# Side-chain replacements in an antibody Fv directed at a DUF4926 domain protein

## The starting design and its target

The starting design was an antibody Fv, a VH domain paired with a VL domain, whose placement on the target could not be predicted with confidence. It was therefore not possible to say which of its side chains met which part of the surface. Its loops offered a mixture of charged, polar and aromatic residues. The target was a DUF4926 domain-containing protein from Planctomycetota, and the sequence used may be one domain of a longer chain. Every structure and every effect reported here was computed, not measured: each comparison rests on the interface score of a structure prediction model. Residues were numbered sequentially along each chain. Each candidate was compared with the parent sequence, meaning the best design reached by that point.

Target sequence: MTPERIEQLKREYTGRRVLVDESRPELARLAGTPGRVVTVNFNGNALVQFEGRDASWHEIDPAYLKLEPSP

Starting design: VH: EVQLQQSGAELVKPGASVKISCKASGYPFTRSRDNWVKQSRGKSLEWIGYIDLRRNVINYNQRFKGKATLTVDKSSSTAYIQLNSLTSEDSAVYYCARNGEGFRSAMAYWGQGTSVTVSS VL: DIVMTQTTSSLSASLGDRVTISCRASQDVDVNLNWYQQKPDGTVKLLLYYVPNLQSGVPSRFSGSGSGTDYSLTISNLEPEDIATYYCQQFNGAPPTFGGGTKLEIK

Here is the predicted structure of the unmutated complex.
Amino acid sequence: MTPERIEQLKREYTGRRVLVDESRPELARLAGTPGRVVTVNFNGNALVQFEGRDASWHEIDPAYLKLEPSP
Amino acid sequence: EVQLQQSGAELVKPGASVKISCKASGYPFTRSRDNWVKQSRGKSLEWIGYIDLRRNVINYNQRFKGKATLTVDKSSSTAYIQLNSLTSEDSAVYYCARNGEGFRSAMAYWGQGTSVTVSS
Amino acid sequence: DIVMTQTTSSLSASLGDRVTISCRASQDVDVNLNWYQQKPDGTVKLLLYYVPNLQSGVPSRFSGSGSGTDYSLTISNLEPEDIATYYCQQFNGAPPTFGGGTKLEIK
């Protein structure tokens, strides 16, 4: 993934509220719980803090995230 | 309790190869990234690379391509690093380290380190 | 590579003190920054991830702050077990890189 692509993902996702795309079984335990994207890292993965969790952060490929509409 | 147990110290001659193991216990192995980190005597830590077990993807620091080969045996929950064509500059402590639950990028669990000494 | 600089390589403090260890990145690392502790016996553990987040089992006297290129680790109420070397690490760009370390001694 190029640095330009990573910067694009940072602009698109940082600060946004998201839900996990339920199509991936390994993410099923996070389904239905909203999260907020904190940042995008060197692999192009989003760091997401989910509501109702131990305030732990999860690194998720943006392809498996659904952006919620802006308020 | 999560434990990463590394194989013992190695004393090897220049030009040889060495293979270090890192066995995980007390933790499901199926969603981990297995990282390797080098620390030369009295110096900082240097990331070598990882295997992402979920995706079967290997990501190397370019400085270690051709020097290091990372592999995994899922059935024994053991990660390996092989170092080739050893020189004195490869003398260091090598750590394995795993990311935490929930796909975090931080290396939450560390092995005890394996000392490799390359001497003529 | 993104260079991480810990200007202070060694510092000495008294039990009960508050110390701050600085870490500066050669470019913006967008809070993709972790802190690790290495004890004198070589044991390494994660202290803080993504700036202020405490790893499980880490005392609350450890705290992290910063953004952009400037980050810091603060240890309050120093205890004897805090004798260690502290490393920052960025995960913003490949490869992830570590600072040179700050060795903490308690006098």
């Amino acid at each position: 993934m190029t640095p330009e692509r990573i910067e694009q993902l940072k602009r698109e996702y940082t600060g946004r509220r998201v839900l996990v795309d339920e199509s991936r079984p390994e993410l099923a335990r996070l389904a239905g719980t909203p999260g907020r994207v904190v940042t995008v890292n060197f692999n192009g993965n989003a760091l997401v803090q989910f509501e109702g969790r131990d305030a732990s952060w999860h690194e998720i490929d943006p392809a498996y995230l659904k952006l919620e509409p802006s308020p | 309790e999560v434990q990463l147990q590394q194989s013992g110290a190695e004393l090897v001659k220049p030009g040889a190869s060495v293979k270090i193991s890192c066995k995980a216990s007390g933790y499901p192995f199926t969603r981990s990234r297995d990282n390797w980190v080098k620390q030369s005597r009295g110096k900082s830590l240097e990331w070598i690379g990882y295997i992402d077990l979920r995706r079967n993807v290997i990501n190397y620091n370019q400085r270690f391509k051709g020097k290091a080969t990372l592999t995994v045996d899922k059935s024994s929950s053991t990660a390996y690093i092989q170092l080739n064509s050893l020189t004195s500059e490869d003398s260091a402590v090598y750590y394995c380290a795993r990311n935490g639950e929930g796909f975090r990028s931080a290396m939450a669990y560390w092995g005890q380190g394996t000392s490799v000494t390359v001497s003529s | 590579d993104i260079v991480m600089t810990q200007t202070t390589s060694s510092l000495s403090a008294s039990l009960g003190d508050r110390v701050t260890i600085s870490c500066r990145a050669s470019q913006d690392v967008d809070v993709n920054l972790n802190w690790y502790q290495q004890k004198p016996d070589g044991t390494v553990k994660l202290l803080l991830y993504y700036v202020p987040n405490l790893q499980s089992g880490v005392p609350s006297r450890f705290s992290g702050s910063g953004s952009g290129t400037d980050y810091s680790l603060t240890i309050s109420n120093l205890e004897p077990e805090d004798i260690a070397t502290y490393y920052c690490q960025q995960f913003n760009g490949a490869p992830p890189t570590f600072g040179g370390g700050t060795k903490l001694e308690i006098k």

## 1. V31W and N32G in VL

The first candidate carried two neighbouring replacements in CDR-L1 of VL, V31W and N32G. In their presence, predicted binding to the target appeared diminished, and the parent sequence was retained. Neither the old nor the new residues could be located reliably against the target. The pair exchanged a small hydrophobic residue for a large aromatic one and removed the polar side chain of Asn32. Either change may have been unfavourable, but the contacts did not show which.

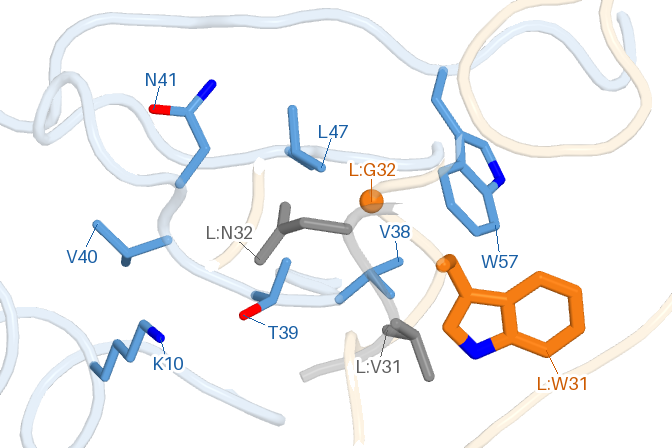
Close-up of V31W and N32G in VL, with the old side chains in gray, the new ones in orange and the target's residues, among them Lys10, Thr39, Asn41 and Trp57, in blue. In every panel, a dashed line is a polar contact in that particular model; the text goes by what most predictions agree on, which may be fewer bonds.

## 2. A94L in VL

The second candidate carried a single replacement in CDR-L3, A94L in VL. It was predicted to underperform the parent sequence, which stayed in place. Ala94 is small and Leu94 is bulkier and more hydrophobic, so the added bulk may have been poorly accommodated. With no dependable placement before or after the change, this remained a conjecture.

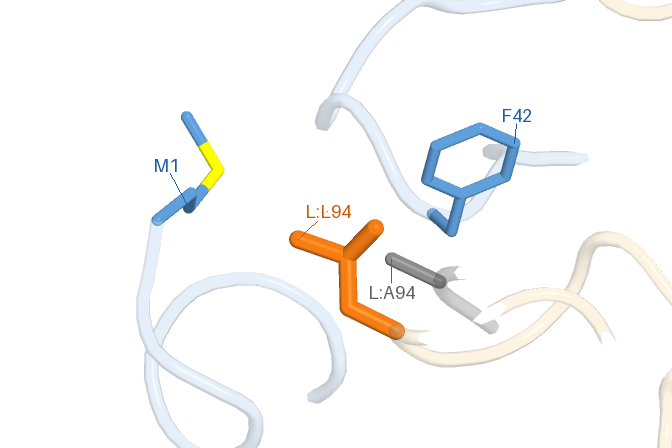
Close-up of A94L in VL, with target residues Met1 and Phe42.

## 3. F91N in VL

The third candidate carried F91N, also in CDR-L3 of VL. Following this replacement, predicted binding to the target was unaltered, and the parent sequence was kept. A large aromatic side chain had given way to a smaller polar one at little apparent cost. This suggested that the ring of Phe91 was not essential in that background, although the uncertain placement left its surroundings unresolved.

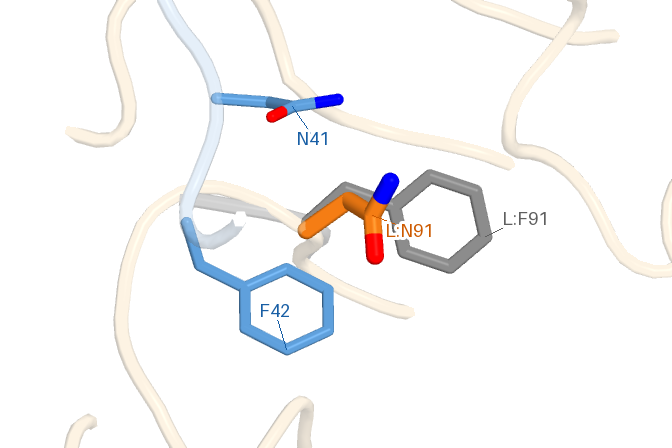
Close-up of F91N in VL, with target residues Asn41 and Phe42.

## 4. V31I and P96I in VL

The fourth candidate combined V31I in CDR-L1 with P96I in CDR-L3, both in VL. As I see it, the pair was a non-event for predicted binding, and the parent sequence did not change. V31I was conservative, lengthening one aliphatic side chain slightly, whereas P96I replaced a rigid residue with a flexible aliphatic one. Both positions remained hydrophobic, which may be why little changed, but no contact could be assigned with confidence.

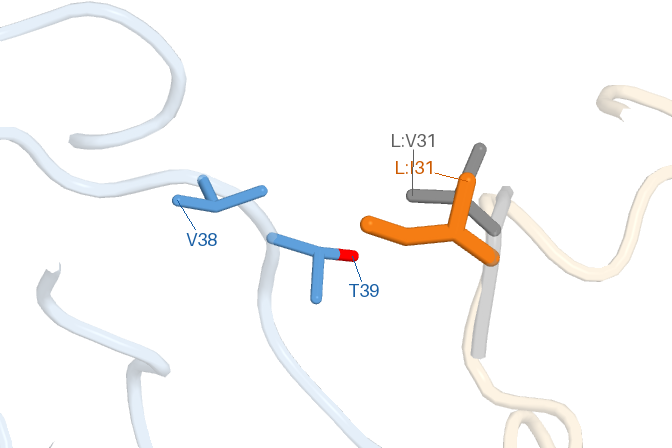
Close-up of V31I in VL, with target residues Val38 and Thr39.

## 5. N59H and F103Y in VH

The fifth candidate carried two replacements in VH, N59H in CDR-H2 and F103Y in CDR-H3. Its predicted affinity stood level with that of the parent sequence, which was retained. In the candidate, His59 lay against Phe42 of the target and Tyr103 against Glu59 of the target. The old residues had no reliably placed contacts for comparison. Tyrosine preserved the aromatic character of position 103, which may have helped that replacement to be tolerated.

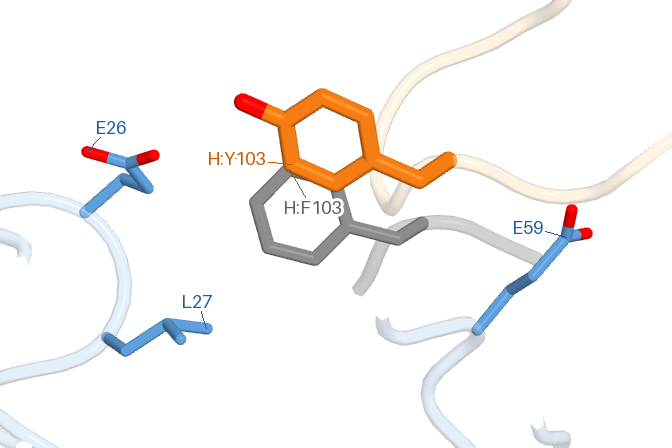
Close-up of F103Y in VH, with target residues Glu26, Leu27 and Glu59.

## 6. N59F in VH and Y50R in VL

The sixth candidate paired N59F in CDR-H2 of VH with Y50R in CDR-L2 of VL. In terms of predicted binding, it was a step backward from the parent sequence, which was kept. Neither position could be placed with assurance before or after the change. One replacement introduced an aromatic ring and the other exchanged a ring for a positive charge. Loss of the tyrosine may have contributed, but the two effects could not be separated.

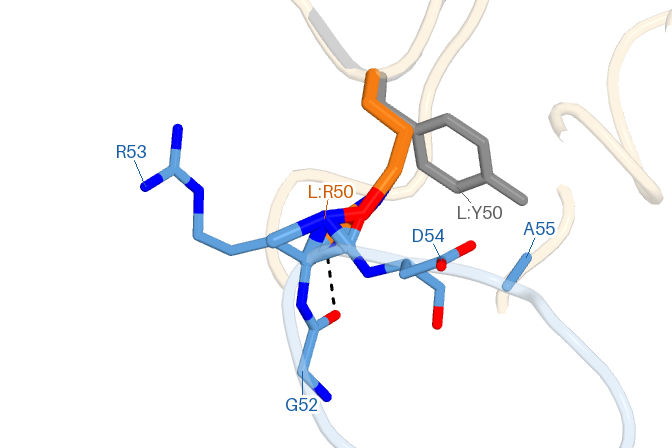
Close-up of Y50R in VL, with the old binder laid onto the new pose and target residues Gly52, Arg53, Asp54 and Ala55 drawn.

## 7. D30E in VL

The seventh candidate carried one replacement in CDR-L1, D30E in VL. In its presence, predicted binding to the target appeared enhanced, and the candidate became the parent sequence. Asp30 had no confidently predicted contact, whereas Glu30 formed a salt bridge with Lys10 of the target and a hydrogen bond to Thr39. Both residues are acidic, so the charge was unchanged. The longer side chain of glutamate may have been better able to reach the lysine.

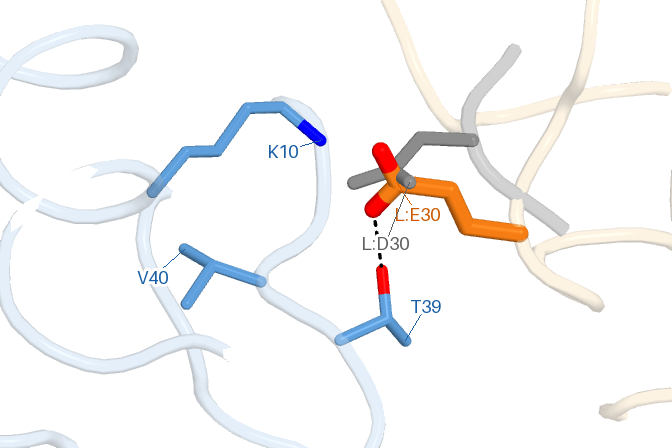
Close-up of D30E in VL, with target residues Lys10, Thr39 and Val40.

## 8. Y50D in VL

The eighth candidate carried Y50D in CDR-L2 of VL. It was predicted to underperform the parent sequence by a wide margin, and the parent was retained. Tyr50 had made hydrogen bonds to Asn41 and Glu59 of the target and had rested against Leu47 and Trp57. Asp50 could not be placed reliably. The replacement removed an aromatic ring from a partly hydrophobic site and introduced a negative charge near the acidic Glu59, a plausible basis for the large loss.

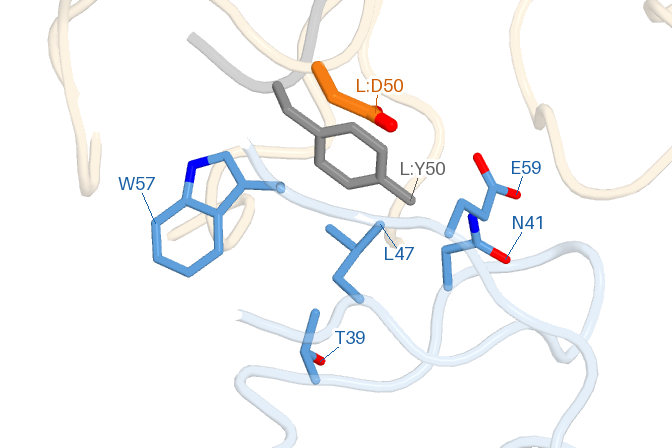
Close-up of Y50D in VL, with target residues Thr39, Asn41, Leu47, Trp57 and Glu59.

## 9. S105L in VH

The ninth candidate carried S105L in CDR-H3 of VH. Following this replacement, predicted binding to the target was strongly reduced, and the parent sequence stayed as it was. The side chain of Ser105 had formed hydrogen bonds to Asn41 and Glu59 of the target, and its backbone had formed another to Glu59. No trustworthy placement was obtained for Leu105. A leucine side chain cannot form hydrogen bonds, so it probably suited these polar partners poorly.

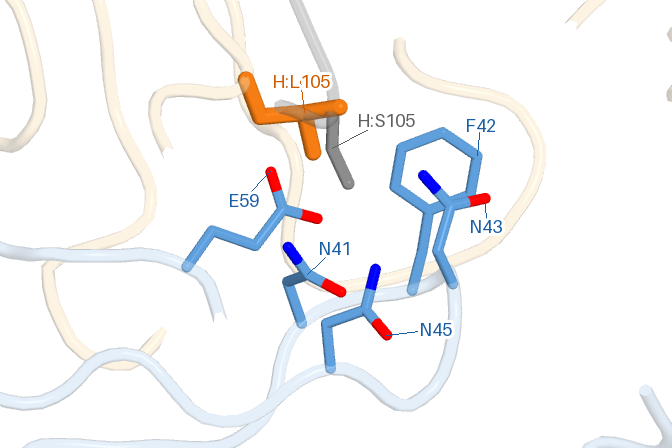
Close-up of S105L in VH, with target residues Asn41, Phe42, Asn43, Asn45 and Glu59.

## 10. G102Q in VH and N53Q in VL

The tenth candidate joined G102Q in CDR-H3 of VH to N53Q in CDR-L2 of VL. In my reading, the pair was a gain for predicted binding, and the candidate became the parent sequence. Gly102 had made no lasting contact, and Gln102 came only marginally close to Glu59 of the target. Asn53 had rested against Trp57, a contact that Gln53 kept only weakly. Elsewhere, the backbone of VH Arg104 gained a hydrogen bond to Glu59, while VH Arg55 lost one to Asn45 and VL Tyr50 moved off Trp57. These mixed changes did not clearly explain the gain, nor did they show which replacement mattered.

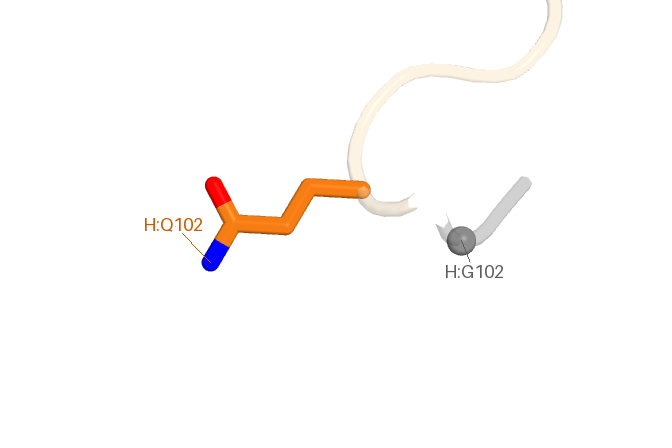
Close-up of G102Q in VH, with the old binder laid onto the new pose and no target residue close enough to be drawn.

## 11. R104P in VH and N32D in VL

The eleventh candidate combined R104P in CDR-H3 of VH with N32D in CDR-L1 of VL. Its predicted affinity stood below that of the parent sequence, which was retained. Pro104 lay against Glu59 of the target in place of the backbone hydrogen bond made by Arg104. Asn32 had been hydrogen-bonded to Thr39 and had rested against Thr39 and Asn41; Asp32 was instead hydrogen-bonded to Asn41 and lay against Leu47. VH Arg55 gained hydrogen bonds to Asn45 and to the backbone of Asn43, and the backbone of VL Asn92 gained one to Lys10. Nevertheless, VL Glu30 lost both its salt bridge with Lys10 and a backbone hydrogen bond to Thr39. The loss of that charge pairing may have outweighed the gains.

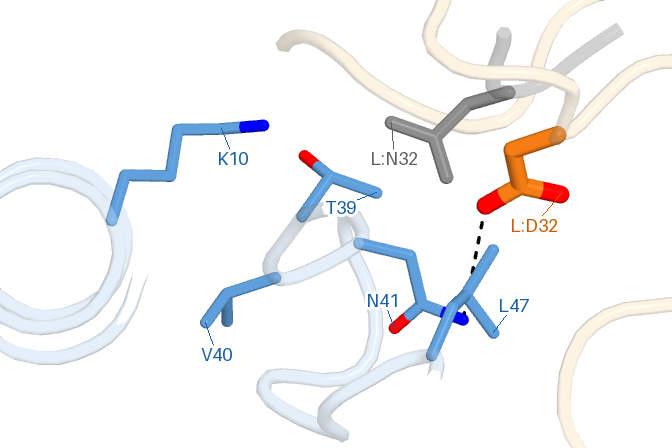
Close-up of N32D in VL, with target residues Lys10, Thr39, Val40, Asn41 and Leu47.

## 12. I58T and R104P in VH

The twelfth candidate carried two replacements in VH, I58T in CDR-H2 and R104P in CDR-H3. In terms of predicted binding, it was an improvement over the parent sequence, and it took the parent's place. Position 58 had no lasting target contact as either isoleucine or threonine. Pro104 again exchanged the backbone hydrogen bond to Glu59 of the target for a packing contact with the same residue, and VH Ser105 gained a hydrogen bond to Asn43. That added polar contact may have helped, but the contributions of the two replacements could not be divided. R104P was evidently compatible with a gain, which cast some suspicion on N32D in the preceding candidate.

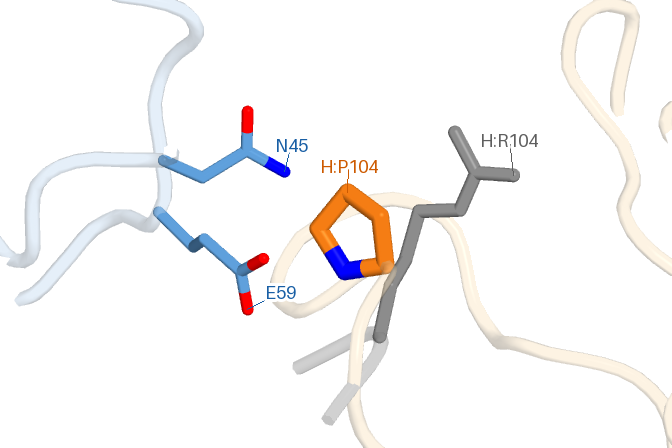
Close-up of R104P in VH, with target residues Asn45 and Glu59.

## 13. N92G and A94Y in VL

The thirteenth candidate carried N92G and A94Y, both in CDR-L3 of VL. In their presence, predicted binding to the target appeared greatly diminished, and the parent sequence was kept. Asn92 had formed a hydrogen bond to Lys10 of the target and a backbone-to-backbone hydrogen bond with Phe42. Gly92 retained only faint contacts with Lys10, Val40, Asn41 and Phe42. Position 94 stayed at the margin of Phe42 both as alanine and as tyrosine. Glycine has no side chain to replace the lost polar contact with Lys10, which may account for part of the decline.

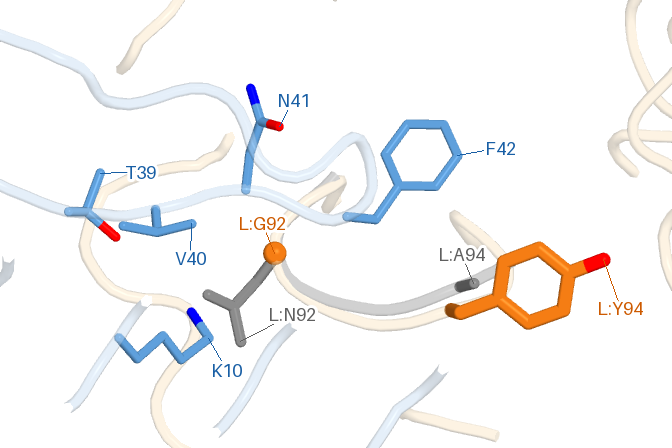
Close-up of N92G and A94Y in VL, with target residues Lys10, Thr39, Val40, Asn41 and Phe42.

## 14. R31S and F103I in VH

The fourteenth candidate carried R31S in CDR-H1 and F103I in CDR-H3, both in VH. It was predicted to fall far short of the parent sequence, which was retained. Arg31 had formed a salt bridge with Glu26 of the target, despite lying near the like-charged Arg24; Ser31 made no lasting contact. Phe103 had rested against Trp57 and His58, whereas Ile103 made only slight contact with Trp57, His58 and Glu59. VL Tyr50 also lost its packing against Glu59. The loss of a charge pairing and of an aromatic ring may both have contributed.

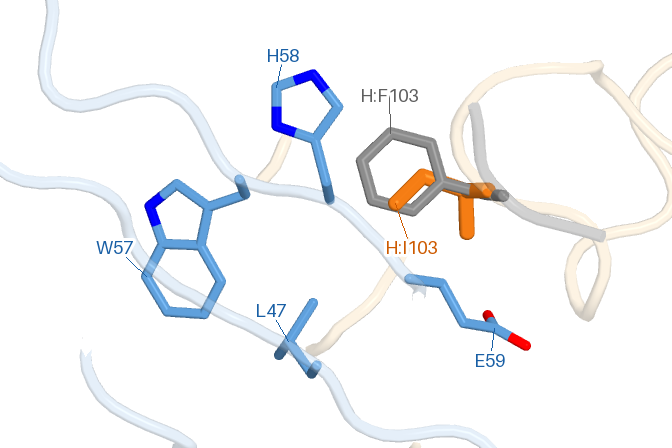
Close-up of F103I in VH, with target residues Leu47, Trp57, His58 and Glu59.

## 15. F103I in VH and A94Y in VL

The fifteenth candidate combined F103I in CDR-H3 of VH with A94Y in CDR-L3 of VL. Following these replacements, predicted binding to the target was strongly reduced, and the parent sequence remained. Ile103 kept its contact with His58 of the target but lost the one with Trp57. Tyr94 rested against Phe42, which Ala94 had met only marginally. In addition, VH Ser105 lost its hydrogen bond to Asn43 and VL Tyr50 its packing against Glu59. The new aromatic contact evidently did not compensate, perhaps because the aromatic ring at position 103 had been lost.

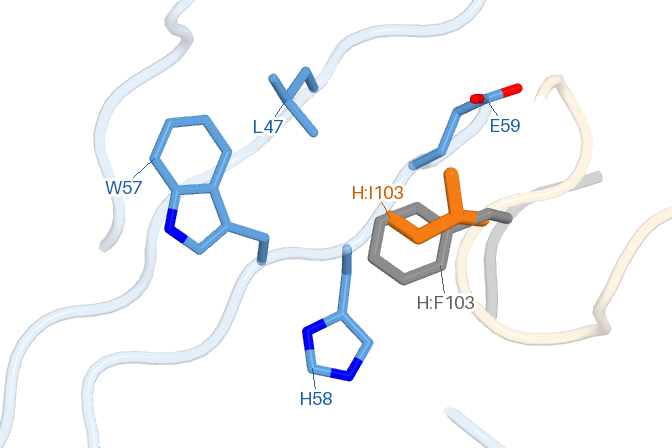
Close-up of F103I in VH, with target residues Leu47, Trp57, His58 and Glu59.

## 16. F103I in VH and N32D in VL

The sixteenth candidate paired F103I in CDR-H3 of VH with N32D in CDR-L1 of VL. I regard the pair as a heavy loss for predicted binding, and the parent sequence was kept. Phe103 had rested against Trp57 and His58 of the target, and Asn32 had been hydrogen-bonded to Thr39 while lying against Thr39 and Asn41. Neither replacement residue could be placed with confidence. Removal of the aromatic ring and the addition of a negative charge were both possible causes, and they could not be distinguished.

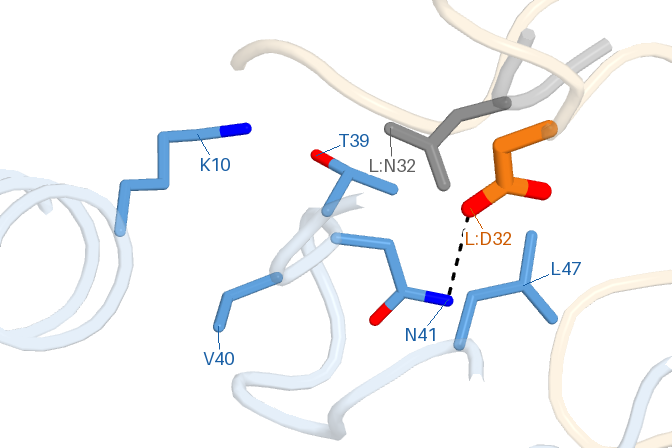
Close-up of N32D in VL, with target residues Lys10, Thr39, Val40, Asn41 and Leu47.

## 17. F91Q and A94Y in VL

The seventeenth candidate carried F91Q and A94Y, both in CDR-L3 of VL. Its predicted affinity stood level with that of the parent sequence, which was retained. Phe91 had rested against Asn41 and Phe42 of the target and had formed a backbone-to-backbone hydrogen bond with Phe42. Gln91 kept that hydrogen bond and the packing against Phe42, but not the contact with Asn41. Tyr94 also lay against Phe42, and VH Arg54 gained a salt bridge with Glu26. The new contacts may have offset what was lost with the phenylalanine ring.

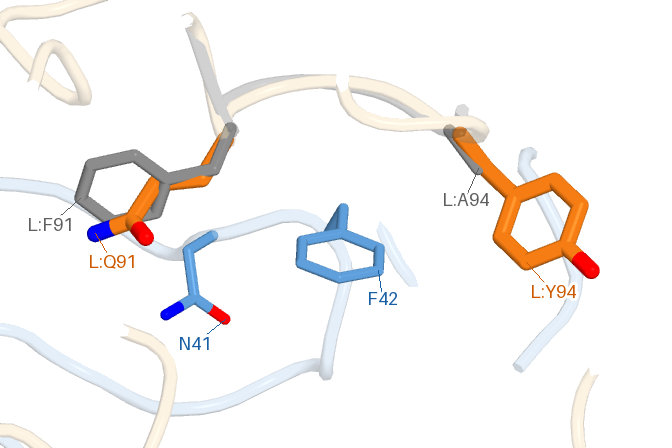
Close-up of F91Q and A94Y in VL, with target residues Asn41 and Phe42.

## The best design

The best design overall was the twelfth candidate. It differed from the starting design by I58T, G102Q and R104P in VH and by D30E and N53Q in VL. It was predicted to bind far better than the starting design, and its interface was modelled with moderate confidence.

Final design: VH: EVQLQQSGAELVKPGASVKISCKASGYPFTRSRDNWVKQSRGKSLEWIGYIDLRRNVTNYNQRFKGKATLTVDKSSSTAYIQLNSLTSEDSAVYYCARNGEQFPSAMAYWGQGTSVTVSS VL: DIVMTQTTSSLSASLGDRVTISCRASQDVEVNLNWYQQKPDGTVKLLLYYVPQLQSGVPSRFSGSGSGTDYSLTISNLEPEDIATYYCQQFNGAPPTFGGGTKLEIK

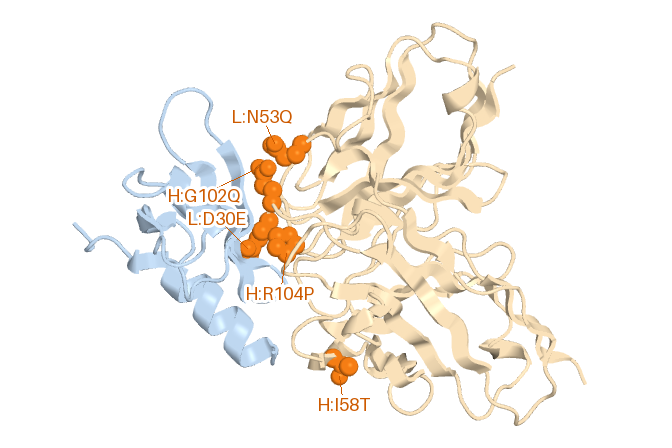
The whole final complex, with the target in pale blue, the binder in pale orange and the side chains that differ from the start shown as orange spheres.

## What this target wants from a binder

The predictions favoured a binder that met the target's Asn41 to Asn43 and Trp57 to Glu59 with polar and aromatic side chains, and that paired charges at the edges. The clearest lessons came from single replacements. At VL position 30 a glutamate, which reached Lys10, was favoured over aspartate. At VL position 50 tyrosine was favoured: aspartate was far worse, and arginine also fared worse, though only alongside N59F. At VH position 105 a small polar serine was favoured over leucine, in keeping with its partners Asn41, Asn43 and Glu59.

Other lessons were less certain because replacements came together. An aromatic residue at VH position 103 seemed advisable beside Trp57 and His58: tyrosine was tolerated in its one trial, whereas isoleucine accompanied a large loss in all three of its trials. VH Arg31, facing Glu26, and VL Asn92, facing Lys10, appeared worth keeping, though neither was tested alone. Neutral asparagine at VL position 32 was likewise the safer choice, since glycine and aspartate appeared only in weaker candidates.

Some positions were more permissive. VL position 91 accepted asparagine, and glutamine when paired with A94Y, without apparent cost. At VL position 94 leucine was unfavourable, while the outcome with tyrosine varied with its partner. The gains that accompanied G102Q with N53Q, and I58T with R104P, were best treated as properties of the pairs. Above all, the predictions advised against an acidic residue at VL position 50, near Glu59, and against an aliphatic side chain in place of VH Ser105.